The target was the ATPase subunit of phosphoribosylaminoimidazole carboxylase from Epsilonproteobacteria, or possibly one domain of it: MKNSNLFEIEQLPQIDSEIFETLIKHKNVTVKKIISNTLKTPQTFVQEEDEFVVLLKGCAKIEINGEIKKLKAGDWLFIPANTTHTLIKTKKTAVWLAVYIY

The starting design was a 79-residue minibinder: QDKEYIIVIPGESGGYMIIRLRMNKENAYRSVVEILKKQIKKKEKEGKLDKNYELLKKALKKYEKLLKKEEKKRKKKNQ

Structure prediction before any mutation:
């Protein structure tokens, strides 16, 4: 079996969009790989899961609790359940790993 | 494995806001109502009682009604 690589992009999403791929669904944990292609239209998210998310590639701008955060590769966030957060934009192709816990 | 709802509301400064919600329908409407109330409160605080403010208030009425409808369904089921 070939080991999967998070940086491998088999299908690039359209510009200003994202693709979500579920990697693991186990008990109360879901792990997803997210690819954002030059996001320009802000997307607001609210979910019932706690979320740990790390930016692996690219740059991003996120608003959480009225605070704007600029992320570079290697930066991570913990987003508690039911916390509204807005992905304002991403530069080029951004690759994320997200862990949802509920 | 909650269902995802995509709800579009008027934007604070024009255009629109796209909200993606992974939760049941009642909680999705509740979240939208909370978001709308927050946006409306912000405009009132800033004194920006413009067309977008009126659109936000109209949207709030819509989603409050939808939320109330879902709450009644749940309570009827639980009786």
């Amino acid at each position: 079996m070939k080991n999967s690589n998070l940086f491998e992009i088999e299908q690039l999403p359209q510009i200003d969009s994202e693709i979500f791929e579920t990697l693991i669904k186990h008990k109360n944990v879901t792990v997803k790989k997210i690819i954002s292609n030059t996001l320009k239209t802000p997307q607001t998210f609210v979910q019932e899961e706690d979320e740990f998310v790390v930016l692996l590639k690219g740059c991003a701008k996120i608003e959480i609790n009225g605070e704007i955060k600029k992320l570079k590769a290697g930066d991570w966030l913990f987003i508690p359940a039911n916390t509204t957060h807005t992905l304002i934009k991403t530069k080029k192709t951004a690759v994320w790993l997200a862990v949802y816990i509920y | 494995q909650d269902k995802e709802y995509i709800i579009v509301i008027p934007g604070e400064s024009g255009g629109y806001m796209i909200i993606r919600l992974r939760m049941n329908k009642e909680n999705a409407y509740r979240s939208v109502v909370e978001i709308l109330k927050k946006q409306i409160k912000k405009k009132e605080k800033e004194g920006k009682l413009d067309k977008n403010y009126e659109l936000l208030k109209k949207a709030l009425k819509k989603y409050e009604k939808l939320l109330k409808k879902e709450e009644k369904k749940r309570k009827k089921k639980n009786q």

The site centered on a target strand running from Q43 to Q47, flanked by loops bearing T41, P42, E48 and E49. The binder's second strand lay alongside it, with I18, R20 and R22 hydrogen-bonding backbone to backbone with target T44 and V46. All structures and binding effects described here were computed, not measured.

The first design, with binder swaps D2V and M23L, seemed to enhance predicted affinity and became the current lead. D2 had made no lasting contact, whereas V2 packed on target E48, and removing a negative charge near that glutamate may have helped. L23 kept the methionine's packing on target V46, Q47 and E48. The gain came even though binder M17 and I19 loosened from target T44 and binder N27 lost its hydrogen bond to target E48.

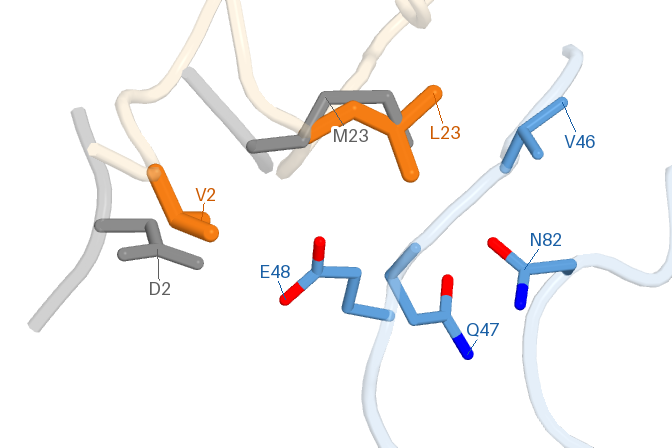
Binder swaps M23L and D2V are shown near target V46, Q47, E48 and N82, with old side chains gray, new ones orange and target residues blue. In every panel, a dashed line is a polar contact in that particular model; the text counts only contacts that most of the models share.

The thing to know about V2T, M17E, I18V and E54K was that together they strengthened the predicted interaction, giving a new lead. Threonine resembles valine but has a hydroxyl, and T2 added a hydrogen bond to target E48 while still packing there. E17 settled against target P42, which methionine had only grazed. The smaller V18 gave up target T41 but kept Q43 and the backbone bonds to P42 and T44. Binder position 54 stayed clear of the target.

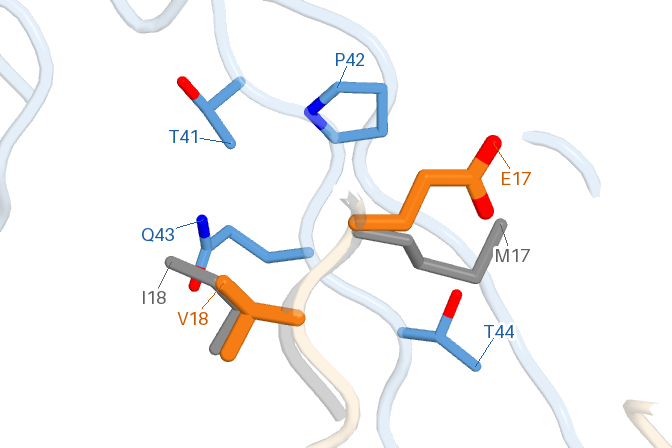
I18V and M17E appear beside target T41, P42, Q43 and T44.

Applied to the current lead, V18I and L23M strongly disfavored predicted binding. Both restored starting residues. I18 lost valine's backbone bond to target P42 and its packing on Q43, while M23 lost leucine's contact with target E48. The pairing thus appeared to loosen at both ends of the strand, and the lead was kept.

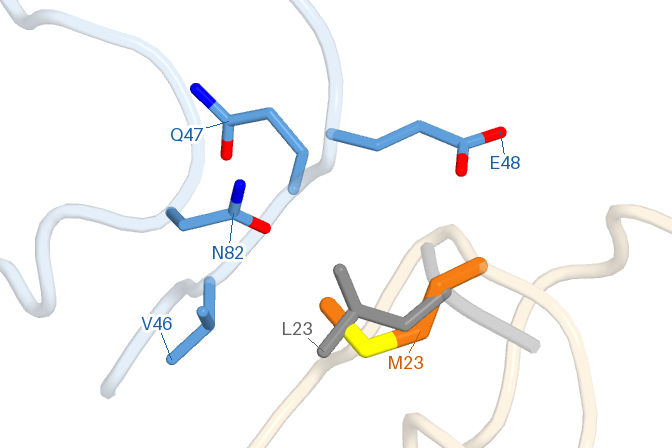
L23M is drawn with target V46, Q47, E48 and N82.

Y16H with R20M seemed to diminish computed affinity sharply. Binder Y16 had packed on target T41, and R20 had hydrogen-bonded to target Q43 while lying against F45. Methionine is long and flexible but lacks arginine's polar tip, which may have mattered. The variant could not be placed reliably on the target, however, so its contacts were unknown.

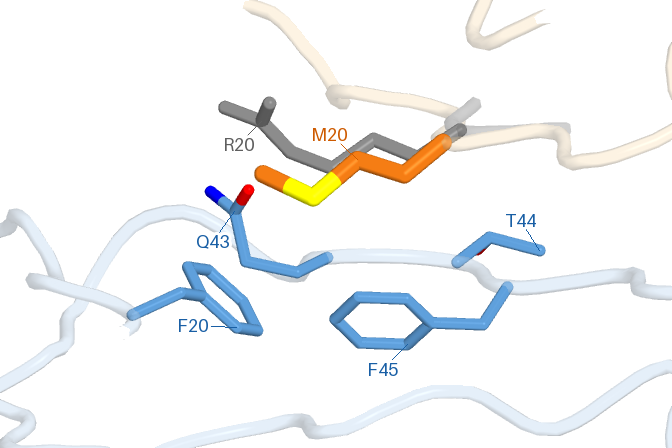
R20M is shown with target F20, Q43, T44 and F45.

The thing to know about S13G and Y16P was that they strengthened the modelled interaction, and both were carried forward. Binder position 13 made no steady contact before or after, and P16 only brushed target T41 and P42, where tyrosine had packed on T41. These contacts did not explain the gain. Flexible glycine and rigid proline may have reshaped the turn leading into the strand.

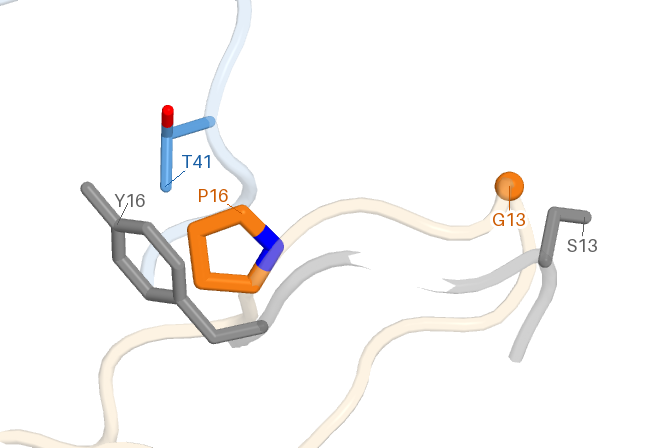
Y16P and S13G appear with target T41.

Applied to the current lead, T2E, E17Q, A28K and S31E heavily disfavored predicted binding, leaving no dependable model of the complex. T2E replaced a hydrogen-bond partner of target E48 with a like charge, a plausible source of repulsion. E17Q neutralized a residue that by now both packed on target P42 and hydrogen-bonded to T44. Binder A28 and S31 had made little or no contact.

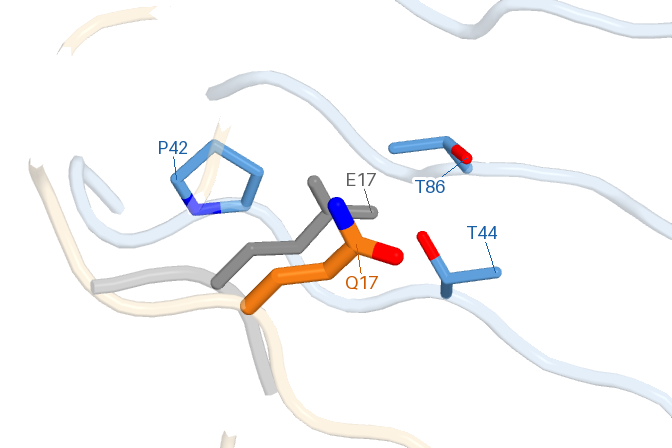
E17Q, laid onto the earlier design's pose, is shown near target P42, T44 and T86.

T2E, E17L, V18I and L23K seemed to reduce predicted affinity greatly, and the binding geometry became uncertain. Leucine could not supply a side-chain hydrogen bond to target T44, and lysine put a charge where L23 had packed on target V46. With the changes at binder positions 2 and 18 as well, no one swap could be blamed.

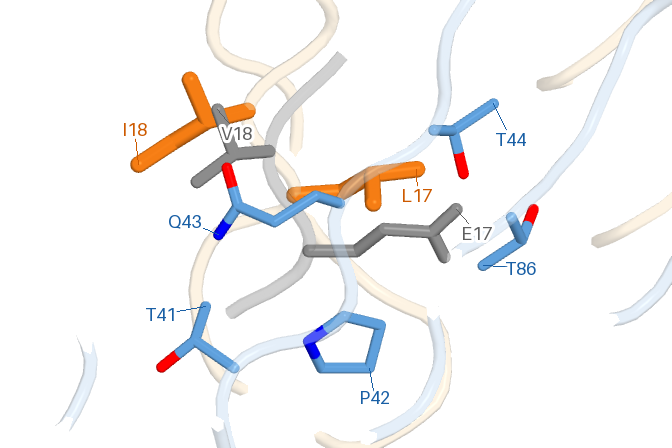
V18I and E17L, overlaid on the earlier pose, appear with target T41 through T44 and T86.

The thing to know about I19V and I35Y was that they greatly weakened the predicted interaction. No trustworthy arrangement of the chains emerged. I19 had only skimmed target T44, whereas I35, on the binder's first helix, had packed on target T84. A bulky tyrosine may have fitted poorly there, though this design could not separate the swaps.

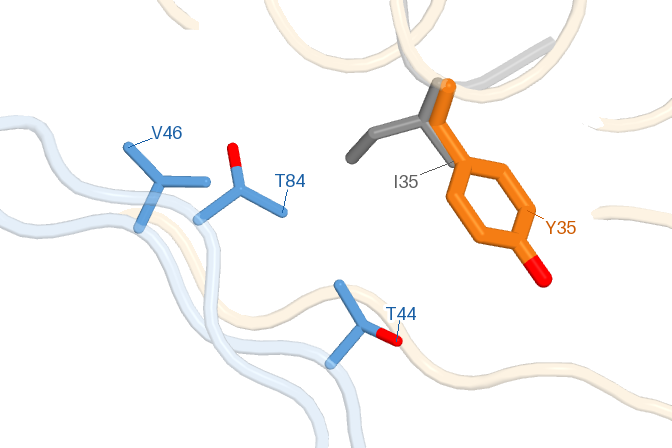
I35Y is superimposed on the earlier pose near target T44, V46 and T84.

Applied to the current lead, P16Q and V18N disfavored predicted binding. Q16, like proline, made only glancing contact. N18 lost valine's backbone bonds to target P42 and T44 and its packing on Q43, and binder E17 slipped off target P42. Asparagine favors strands less than valine does, so this end may have frayed. New packing of binder S31 on target V46 did not compensate.

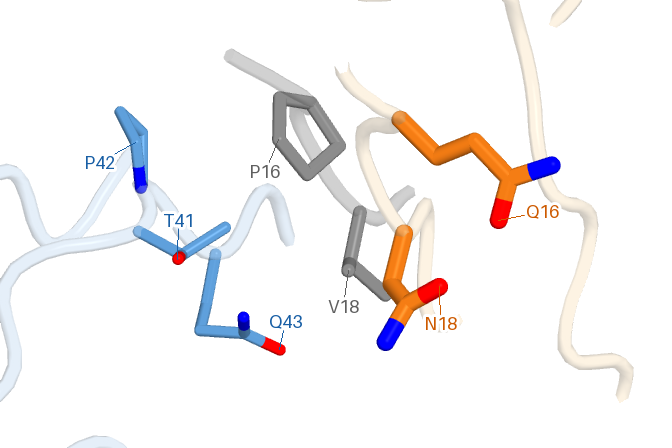
V18N and P16Q are drawn beside target T41, P42 and Q43.

L21F and L23K seemed to lower modelled affinity steeply, with no reliable fit to the target. Both leucines had packed on target V46, forming a small hydrophobic cluster that a larger ring or a charge could have disrupted. Lysine might have been expected to suit nearby target E48, but no benefit appeared in this combination.

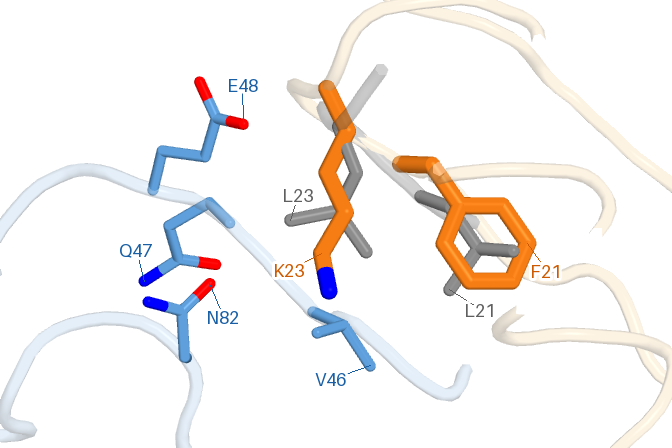
L23K and L21F are shown with target V46, Q47, E48 and N82.

The thing to know about V18Y and R20G was that they severely weakened the computed interaction and left the binder's placement unresolved. Both original residues had formed backbone bonds to the target and contacted its Q43. Glycine removed the side chain that had lain on target F45 and also tends to destabilize strands, while tyrosine added considerable bulk.

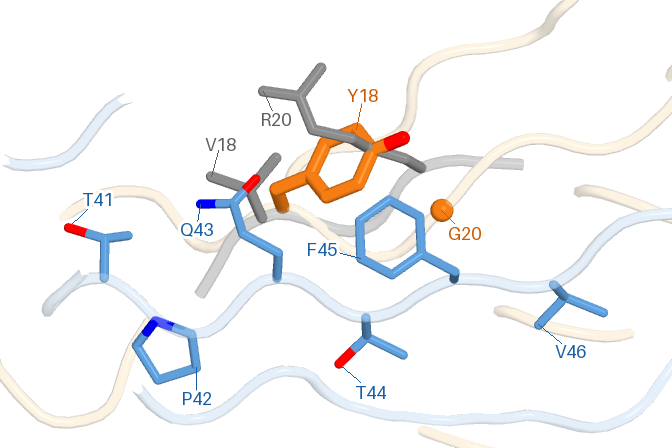
R20G and V18Y, set onto the earlier pose, appear with target T41 through V46.

Applied to the current lead, E17D and L23R strongly disfavored predicted binding, and no credible complex was obtained. Aspartate kept glutamate's charge but, being shorter, may not have reached target P42 and T44 in the same way. Arginine, like lysine before it, replaced the leucine against target V46 with a long, charged side chain.

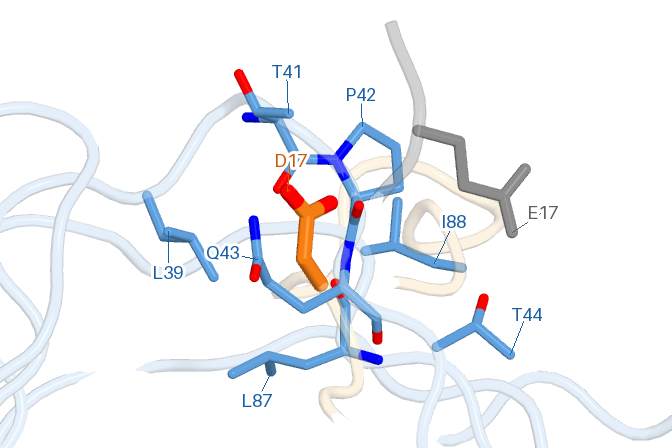
E17D is overlaid on the earlier pose among target L39, T41 through T44, L87 and I88.

I19F, L21K, L23V and I35H seemed to cut predicted affinity drastically. The swaps enlarged the residue beside target T44, put a charge against V46, shortened the leucine spanning V46 to E48, and set a polar ring by T84. Much of the binder's hydrophobic contact surface changed at once, and without a reliable structure the cause remained open.

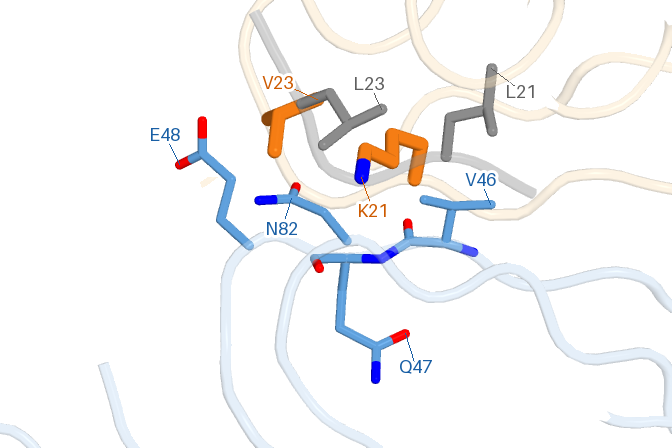
L23V and L21K are drawn near target V46, Q47, E48 and N82.

The thing to know about V18S, R20W, L21Y and R22N was that they greatly weakened the predicted interaction, with no convincing bound structure. They rewrote the middle of the pairing strand. Binder R22 had packed on target Q47 and formed a salt bridge with E49, despite the like charge of target K32 nearby. Short, neutral asparagine could not reproduce that bridge.

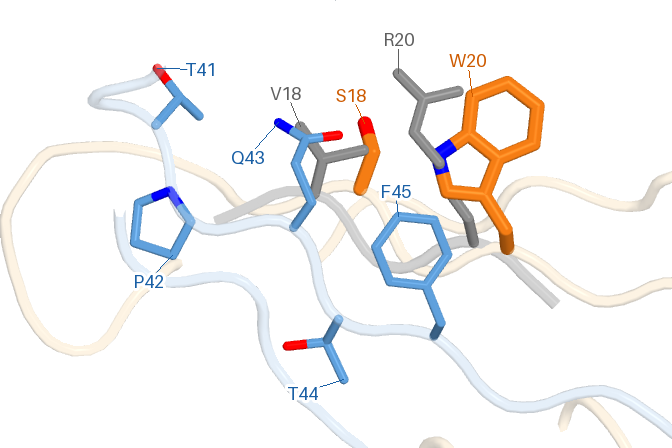
V18S and R20W, laid onto the earlier pose, are shown with target T41 through F45.

Applied to the current lead, T2E and R20L markedly disfavored predicted binding and left the docking uncertain. Leucine might have packed on target F45, but its side chain could not hydrogen-bond to Q43 as arginine's had. Glutamate again brought negative charge toward target E48. Either change could have accounted for the loss.

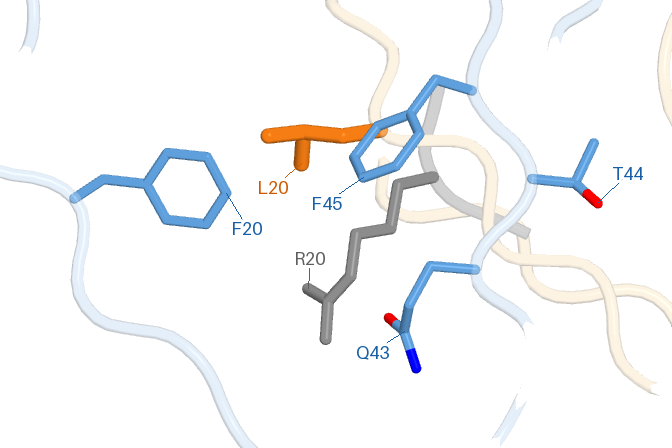
R20L is superimposed on the earlier pose beside target F20, Q43, T44 and F45.

I19V and Q39K seemed to enhance predicted affinity, and this design became the current lead. V19 packed on target T44, which the larger isoleucine had only skimmed, while binder position 39 remained away from the target. Binder R22 also gained packing on target Y100, and binder S31 on target V46, suggesting a closer overall fit. In hindsight, I35Y was the likelier liability in the earlier design containing I19V.

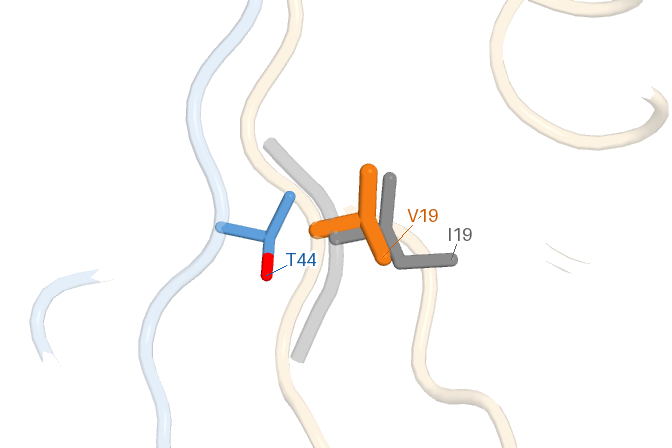
I19V is shown next to target T44.

The thing to know about P16H, E17D, V19T and R22Q was that they sharply weakened the modelled interaction. The resulting structure was too uncertain to read. D17 shortened the side chain reaching target P42 and T44, T19 made the packing on T44 more polar, and Q22 removed the charge paired with target E49. Even chemically modest swaps could apparently be costly in combination.

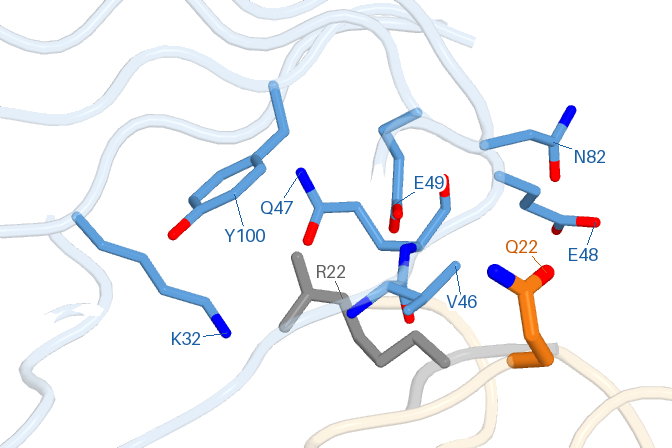
R22Q, overlaid on the earlier pose, appears with target K32, V46 through E49, N82 and Y100.

Applied to the current lead, V18K, R20Q, I35R and K38Y strongly disfavored predicted binding. Yet K18 and Q20 kept their predecessors' contacts. R35 traded packing on target T84 for a salt bridge with E63 and a hydrogen bond to T86, and Y38 packed on and hydrogen-bonded to target E63, where lysine had only grazed G66. Binder R22 lost target Y100, but the contacts did not readily explain so large a drop. Added polar contacts were no guarantee of improvement.

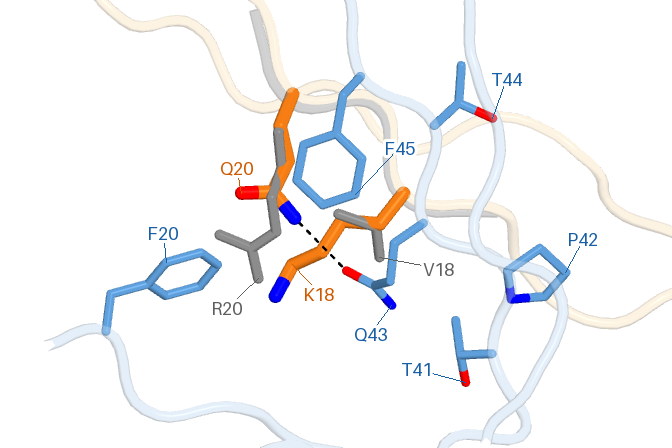
R20Q and V18K are drawn with target F20 and T41 through F45.

The best design overall was the lead that gained I19V and Q39K. It differed from the start by D2T, S13G, Y16P, M17E, I18V, I19V, M23L, Q39K and E54K, had a confidently modelled interface, and was predicted to bind far better. Its sequence was: QTKEYIIVIPGEGGGPEVVRLRLNKENAYRSVVEILKKKIKKKEKEGKLDKNYKLLKKALKKYEKLLKKEEKKRKKKNQ

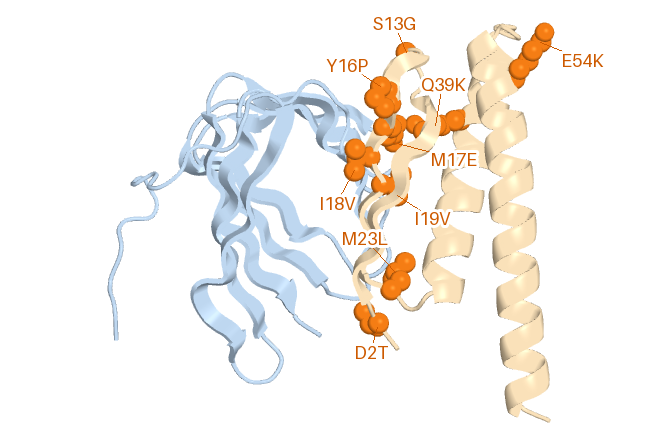
The whole final complex is shown with the target pale blue, the binder pale orange and side chains that differ from the start as orange spheres.

For this target, the predictions favored a binder strand paired with target P42 through E48 by the backbones of binder residues 18, 20 and 22. They favored compact valines at binder positions 18 and 19, against target Q43 and T44, leucines at 21 and 23 against target V46, and isoleucine at 35 against target T84. The preferred polar residues were threonine at 2 for target E48, glutamate at 17 for P42 and T44, arginine at 20 for Q43 and F45, and arginine at 22 for Q47, E49 and Y100.

The predictions argued against an acid at binder position 2, a charge at 21 or 23, aromatic bulk at 18 through 21 or at 35, and replacing either arginine. Because every swap was tried in company, these preferences remained inferences from combinations.